The nanobody covers a patch of the plasmid maintenance system killer protein from Coriobacteriaceae, spanning the N-terminal strand, the loop and helix that follow it, and strands and loops from the C-terminal half. Every structure and binding effect described here is computed, with nothing measured.

Target: MEILYANGRVKKICTSEKAAHKLFGGDDWLVKALHAKIQALDAAVSLRDILLQPSFHLHPLKNKGRSKLKGYYAIDVKGRSNAWRITLQPLDDNQEPFACTNIDEIAGVVRVVQIEQVSKHYG

Starting nanobody: QVQLQESGGGLVQAGGSLRLSCAASGRTFSINDVGWFRQAPGKEREFVATIRWSGSGTYYTDSVKGRFTISRDNAKNTVYLQMNSLKPDDTAVYYCAASEPGVRWRYGRVDAAYWGQGTQVTVSS

Predicted complex (target, then binder):
């Protein structure tokens, strides 16, 4: 899939070992896990390939009372017991969010994703 | 590399109009988004409007909605800012900016990699 980034900092974290190493406080296994997930996103034909892989744990983010955050998803960096997540938004071929937010209906046609952040997920 | 050059600034009376141009050169295929920013004396630079380089998405700051229009001409590698109903508060240096490869802007959330030198807009009462 085509990968877009919300800003230059997020892009650097996802594409540079130095930036990821700094984010993870020197944890080289988290760096390797992050970049392996980015490689898998890049290699996937559509988001359905990611949805069908249990190790990603692709799931919708719960909106904090804001409907504008509808259509954001998370995947695990290393695993469910680890707190680190990649937040992403599926985009259509015009780089716009889908009107339909049911991932089971759209995953097969999602060819573009935007990575919003890489952060610890506590809820 | 991308180079950006603004033009079309000047002095105009309140209520008047100006059209700013931002000509892009170099590796323009790598641009995802282009925007206009402005900086008044003693203030931080603020975003004004953004456009997808090859798409249709536009976004405006609230203070210029309905008065300013951003557009592009792909054949000329140029982005325009049509500024109508100008107010003295619109007085600033206007900058063109572009995203780095792979960075997509939205909702005025902008992280620019390339900047022009700026063009002065002065609106007199």
């Amino acid at each position: 899939m085509e990968i877009l980034y919300a800003n230059g900092r997020v892009k650097k974290i996802c594409t540079s070992e130095k930036a990821a190493h700094k984010l993870f406080g020197g944890d080289d296994w988290l760096v390797k896990a992050l970049h392996a997930k980015i490689q898998a996103l890049d290699a996937a034909v559509s988001l359905r390939d990611i949805l069908l892989q249990p190790s990603f744990h692709l799931h919708p983010l719960k909106n904090k009372g804001r409907s504008k955050l509808k259509g954001y998803y998370a995947i695990d960096v290393k695993g469910r017991s680890n707190a680190w997540r990649i937040t992403l938004q599926p985009l259509d071929d015009n780089q716009e969010p889908f009107a339909c937010t049911n991932i089971d209906e759209i995953a097969g046609v999602v060819r573009v994703v935007q990575i919003e952040q890489v952060s610890k997920h506590y809820g | 590399q991308v180079q950006l050059q603004e033009s079309g600034g000047g002095l105009v009376q309140a209520g008047g109009s100006l059209r700013l141009s931002c000509a892009a050169s170099g590796r323009t295929f790598s641009i995802n988004d282009v925007g206009w920013f402005r900086q008044a004396p003693g203030k931080e630079r603020e975003f004004v409007a953004t456009i997808r380089w090859s798409g249709s998405g536009t976004y405006y700051t609230d203070s210029v909605k309905g008065r300013f229009t951003i557009s592009r001409d792909n054949a000329k590698n140029t982005v325009y800012l049509q500024m109508n109903s100008l107010k003295p508060d619109d007085t600033a240096v206007y900058y063109c900016a572009a995203s780095e490869p792979g960075v997509r802007w939205r909702y005025g959330r902008v992280d620019a990699a390339y900047w022009g030198q700026g063009t002065q807009v002065t609106v007199s009462s």

Numbering runs sequentially along each chain rather than by an antibody scheme. CDR3, including binder residues 100 to 111, makes most of the starting contacts, while N32 in CDR1 hydrogen-bonds to target Q95. Each mutant is built on, and compared with, the best design so far.

The first mutant combines P101->Y and R109->K in CDR3. P101 makes a backbone hydrogen bond to target K11, and R109 forms a salt bridge with target E116. The mutant scores far below the starting design and has no reliable pose. Lysine keeps the charge, so the bulky tyrosine may be the problem, though arginine's longer reach could also matter.

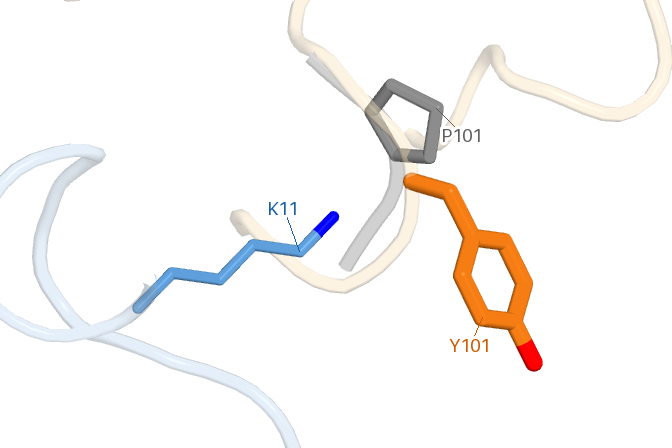
P101->Y beside target K11, with the old side chain gray, the new one orange and the target blue. These views use one predicted model apiece and draw its polar contacts as dashes; the text follows the consensus of the predictions, so the two can differ.

V103->Y comes paired with R104->L. V103 rests against target N7 and K11. R104 lies against target L4, L91, Q95 and Q114, hydrogen-bonds to Q114 and the Q95 backbone, and pairs its own backbone with that of target Y5. The result is far below the start, with no dependable placement. Leucine cannot make arginine's side-chain hydrogen bonds, and tyrosine may crowd the valine's site.

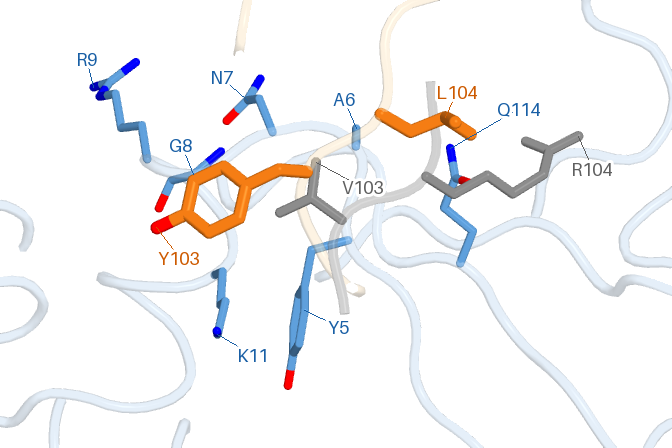
R104->L and V103->Y, overlaid on the earlier pose, near target Y5, N7, K11 and Q114.

G102->D and V103->M alter a glycine whose backbone bonds to that of target Y5, and the valine against target N7 and K11. This mutant also scores far below the start, and its position is uncertain. So close an approach between backbones may leave little room for aspartate, although methionine could share the blame.

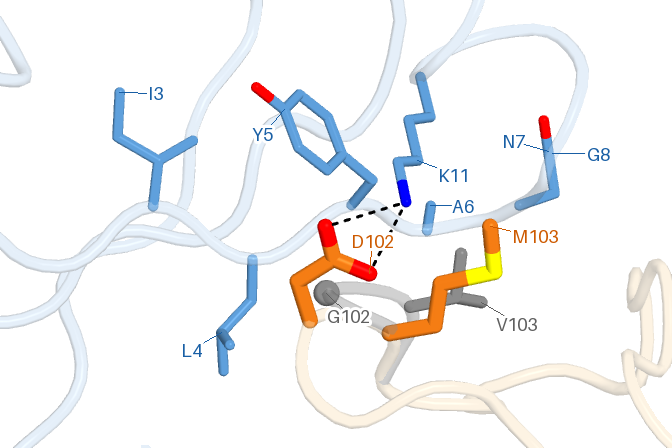
V103->M and G102->D near target L4, Y5, N7 and K11.

R109->M replaces the salt bridge partner of target E116, while D111->T replaces a residue that touches target N7 and hydrogen-bonds to the target G8 backbone. Together they score below the start. Neither new residue keeps a steady contact, which suggests that one or both charged groups help hold CDR3 against the target.

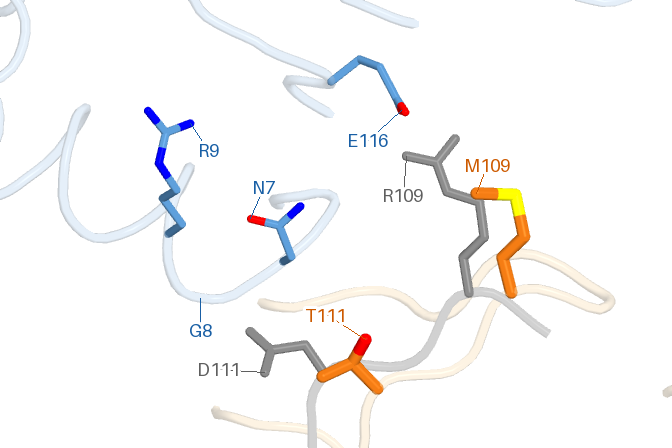
D111->T and R109->M with target N7, G8, R9 and E116.

R104->Y changes the arginine lying among target L4, L91, Q95 and Q114, and R106->E changes one that hydrogen-bonds to target Y72 and pairs with target E116. The score falls far below the start, and no convincing pose emerges. A ring may fit poorly at 104, and the new glutamate could be repelled by E116.

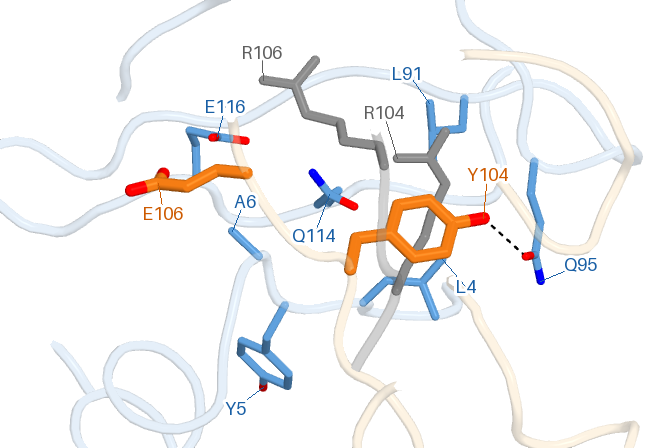
R104->Y and R106->E near target L4, L91, Q95, Q114 and E116.

In CDR2, G57 only grazes target E96. G57->E is tried with R104->H, at the arginine bonded to target Q95 and Q114. The pair lands far below the start, without a trustworthy pose. Histidine is shorter than arginine and mostly neutral, and glutamate would bring like charge toward E96, so either could be responsible.

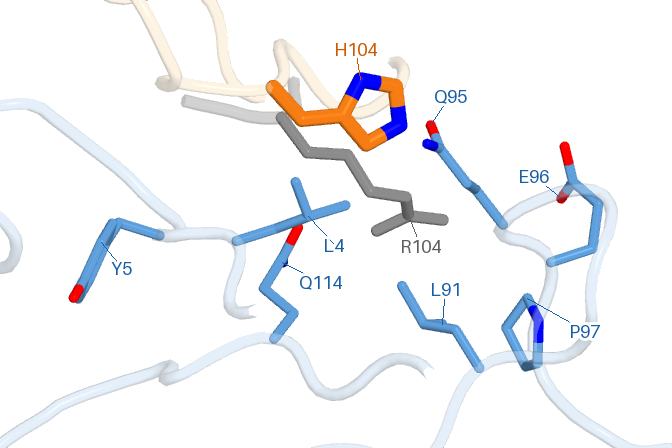
R104->H among target L4, Y5, L91, Q95 and Q114.

G57->Y changes the same glycine near target E96, and P101->S changes the proline whose backbone bonds to target K11. This mutant scores above the start and becomes the best design so far, with both mutations carried forward. Y57 now packs against E96, and S101 keeps the backbone bond. The added packing is a plausible source of the gain, but serine may also let CDR3 settle more easily.

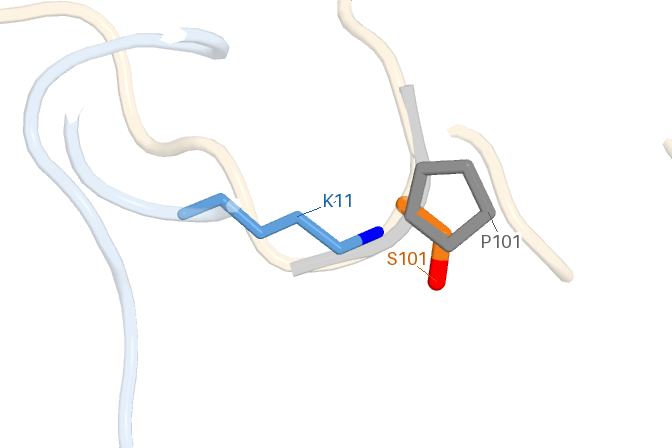
P101->S beside target K11.

N32->L and R104->F replace residues that both hydrogen-bond to target Q95, the arginine also bonding to target Q114. Their score is far below the best design so far, and the complex cannot be placed with confidence. Purely hydrophobic side chains probably leave these glutamines short of polar partners.

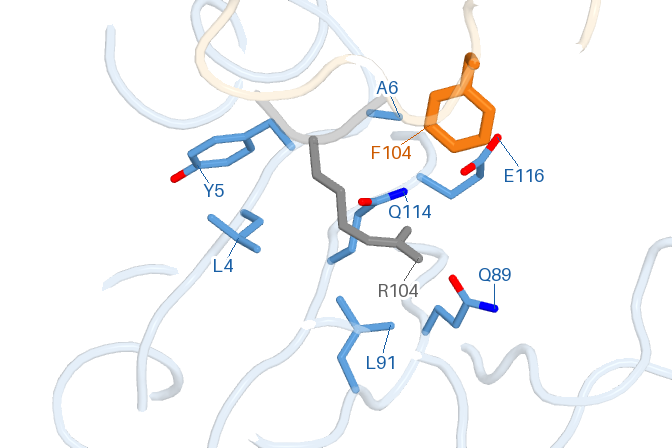
R104->F, overlaid on the earlier pose, near target L4, Y5, L91 and Q114.

Y57->M swaps the ring against target E96, and R106->S removes the arginine that engages target Y72 and E116. The mutant scores above the best design so far and takes its place, so both mutations stay. M57 still packs against E96, while S106 makes no lasting contact. The contacts do not explain the gain, but they show that this design can do without R106, perhaps because R109 still pairs with E116.

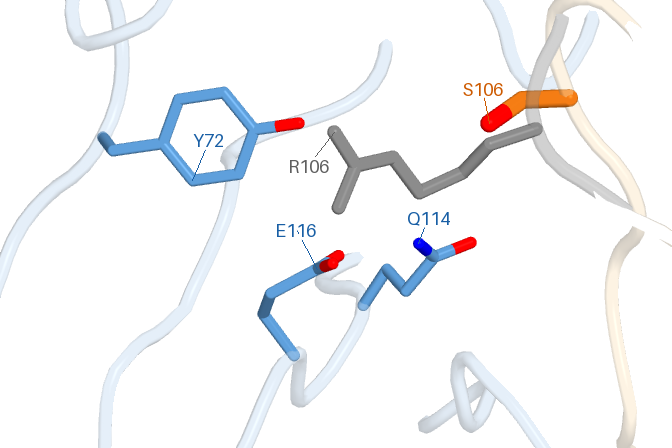
R106->S near target Y72, Q114 and E116.

N32->F and R104->Y put aromatic rings in place of the two hydrogen-bond partners of target Q95. The outcome is far below the best design so far, with no reliable pose. Even with its hydroxyl, tyrosine seems unable to mimic arginine's flexible stem and charged tip, though F32 may contribute to the loss.

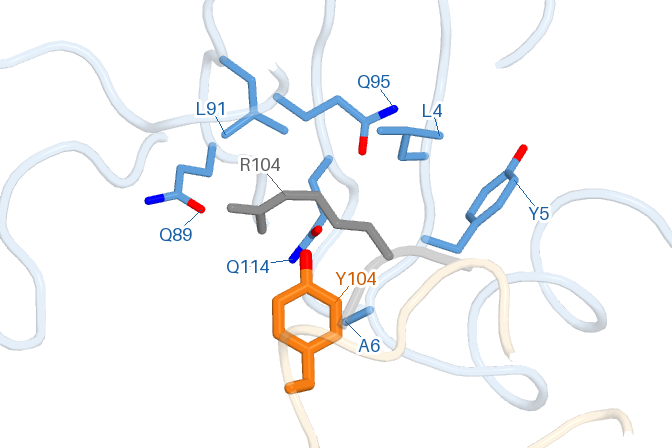
R104->Y, overlaid on the earlier pose, near target L4, L91, Q95 and Q114.

R52 in CDR2 forms a salt bridge with target E96 in the best design so far, and S101 bonds through its backbone to target K11. With R52->L and S101->N, the score drops far below that design and the placement becomes uncertain. Losing the charge pair is a likely cause, but asparagine may also disturb the CDR3 backbone.

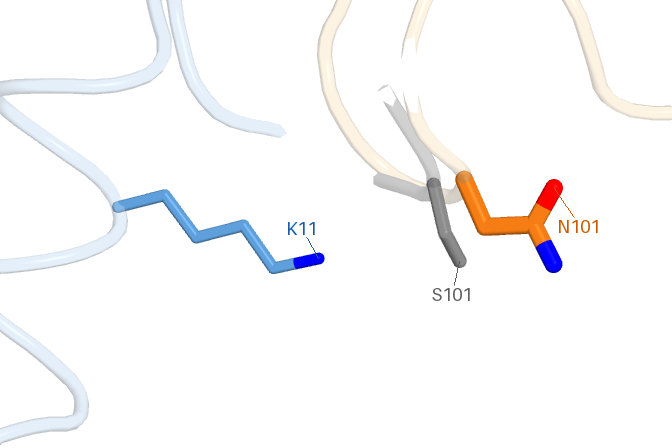
S101->N beside target K11.

S101->F alters the serine at target K11, and R104->D alters the arginine reaching target L4, L91, Q95 and Q114. This combination scores far below the best design so far and lacks a credible pose. Aspartate is both too short to copy arginine's packing and opposite in charge, while a ring at 101 may be too large.

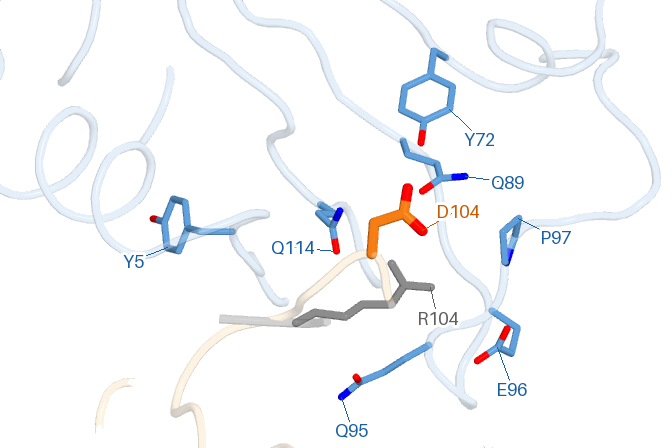
R104->D, overlaid on the earlier pose, near target Y5, Q95, E96 and Q114.

R52->N and M57->Y change the residue that salt-bridges to target E96 and the one that packs against it. The mutant comes in far below the best design so far, with no dependable pose. Since tyrosine at 57 is tolerated in an earlier design, suspicion falls mainly on the loss of R52.

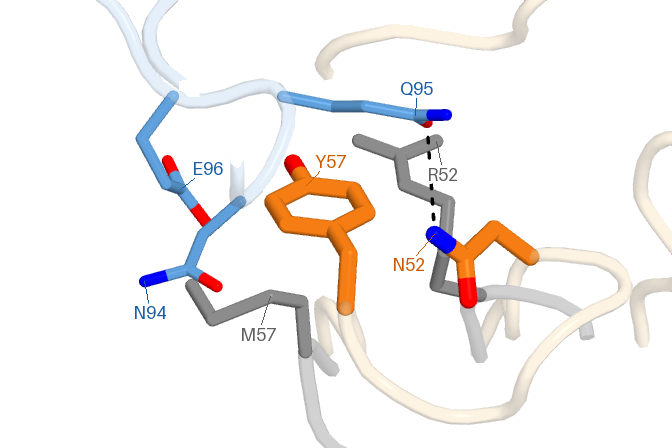
R52->N and M57->Y with target N94, Q95 and E96.

M57->E replaces the methionine against target E96, alongside R104->Y at the arginine bonded to target Q95 and Q114. Again the score is far below the best design so far, and the pose is unresolved. Tyrosine at 104 has now fared badly with different partner mutations, which points to that position, although repulsion between E57 and E96 may add to it.

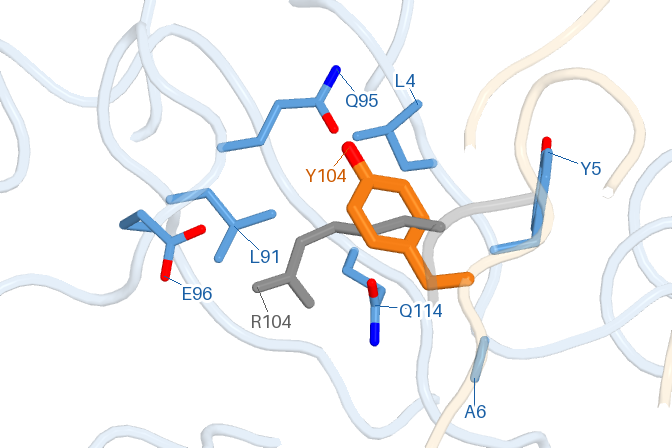
R104->Y, overlaid on the earlier pose, near target L4, L91, Q95, E96 and Q114.

Y59->F removes the CDR2 hydroxyl from a residue that hydrogen-bonds to target E96, and D111->Y replaces the aspartate at target N7 and G8. This mutant scores below the best design so far. F59 has no steady contact, and Y111 still rests on N7 but loses the bond to G8. Either missing hydrogen bond could account for the decline.

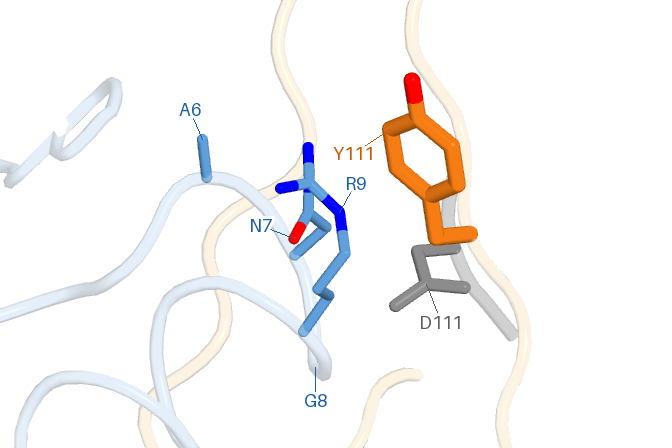
D111->Y near target A6, N7, G8 and R9.

M57->R changes the side chain packed against target E96, and E100->W replaces a glutamate that lies along target K11 and forms a salt bridge with it. The pair ends up below the best design so far. R57 keeps the packing and adds a salt bridge to E96, whereas W100 merely brushes target G8. The lost K11 pairing probably outweighs the new one.

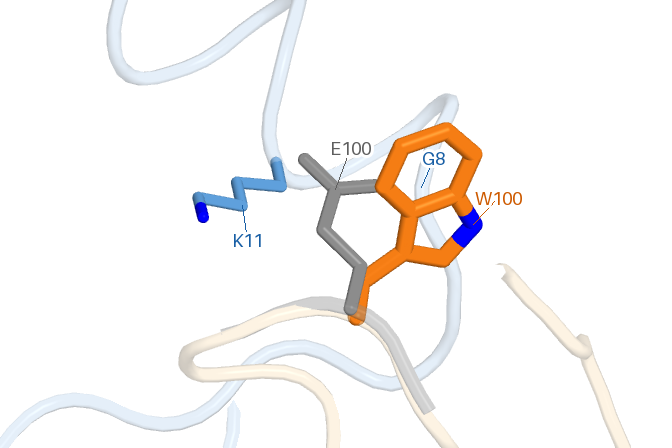
E100->W near target G8 and K11.

N32->L and E100->A replace the hydrogen-bond partner of target Q95 and the salt bridge partner of target K11. The score sits far below the best design so far, and no confident placement is found. Removing polar anchors on both sides of the site at once may explain the size of the drop.

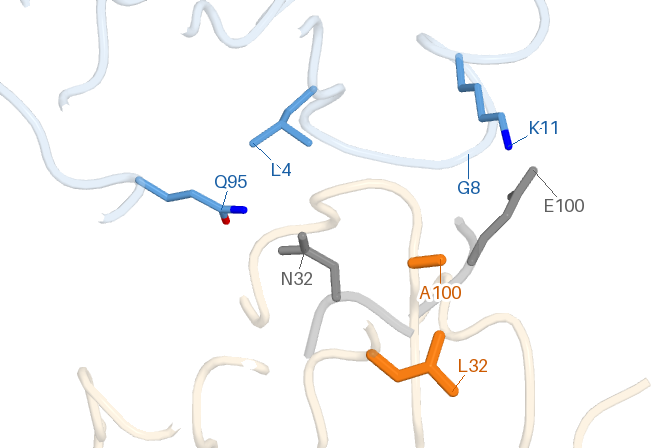
E100->A and N32->L, overlaid on the earlier pose, near target L4, G8, K11 and Q95.

The best design overall carries G57->M, P101->S and R106->S relative to the start. It scores above the starting nanobody, and its predicted interface is moderately confident.

Final nanobody: QVQLQESGGGLVQAGGSLRLSCAASGRTFSINDVGWFRQAPGKEREFVATIRWSGSMTYYTDSVKGRFTISRDNAKNTVYLQMNSLKPDDTAVYYCAASESGVRWSYGRVDAAYWGQGTQVTVSS

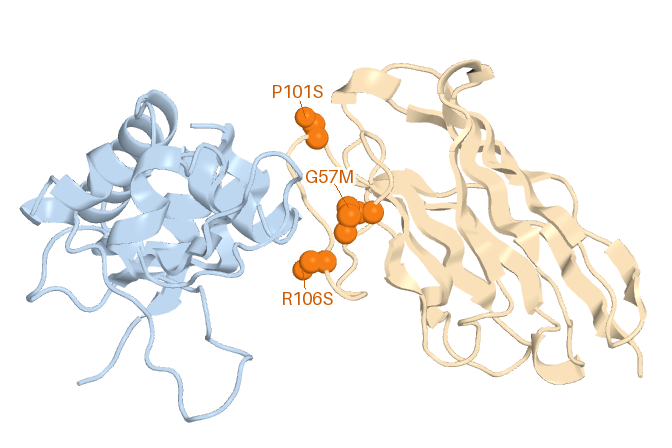
The final complex, with the target pale blue, the binder pale orange and side chains that differ from the start as orange spheres.

For this target, the predictions favor a CDR3 that pairs its backbone with target Y5 through G102 and R104, with the arginine reaching among target L4, L91, Q95 and Q114. Every mutant replacing R104 scores far lower, whether with a hydrophobic, aromatic or acidic residue or histidine. Around that core, they favor complementary charges: binder E100 for target K11, R52 for target E96 and R109 for target E116. They also favor keeping the hydrogen bonds of binder N32, Y59 and D111, and the compact V103 against target N7.

The room for change appears to lie at binder 57, where methionine or tyrosine packs against target E96, and at 101 and 106, where serine is accommodated. The predictions discourage acidic residues facing target E96 or E116, bulky groups at binder 101 to 103, and trading polar anchors for hydrophobic ones. Because all mutations come in pairs, each single-position preference remains an inference.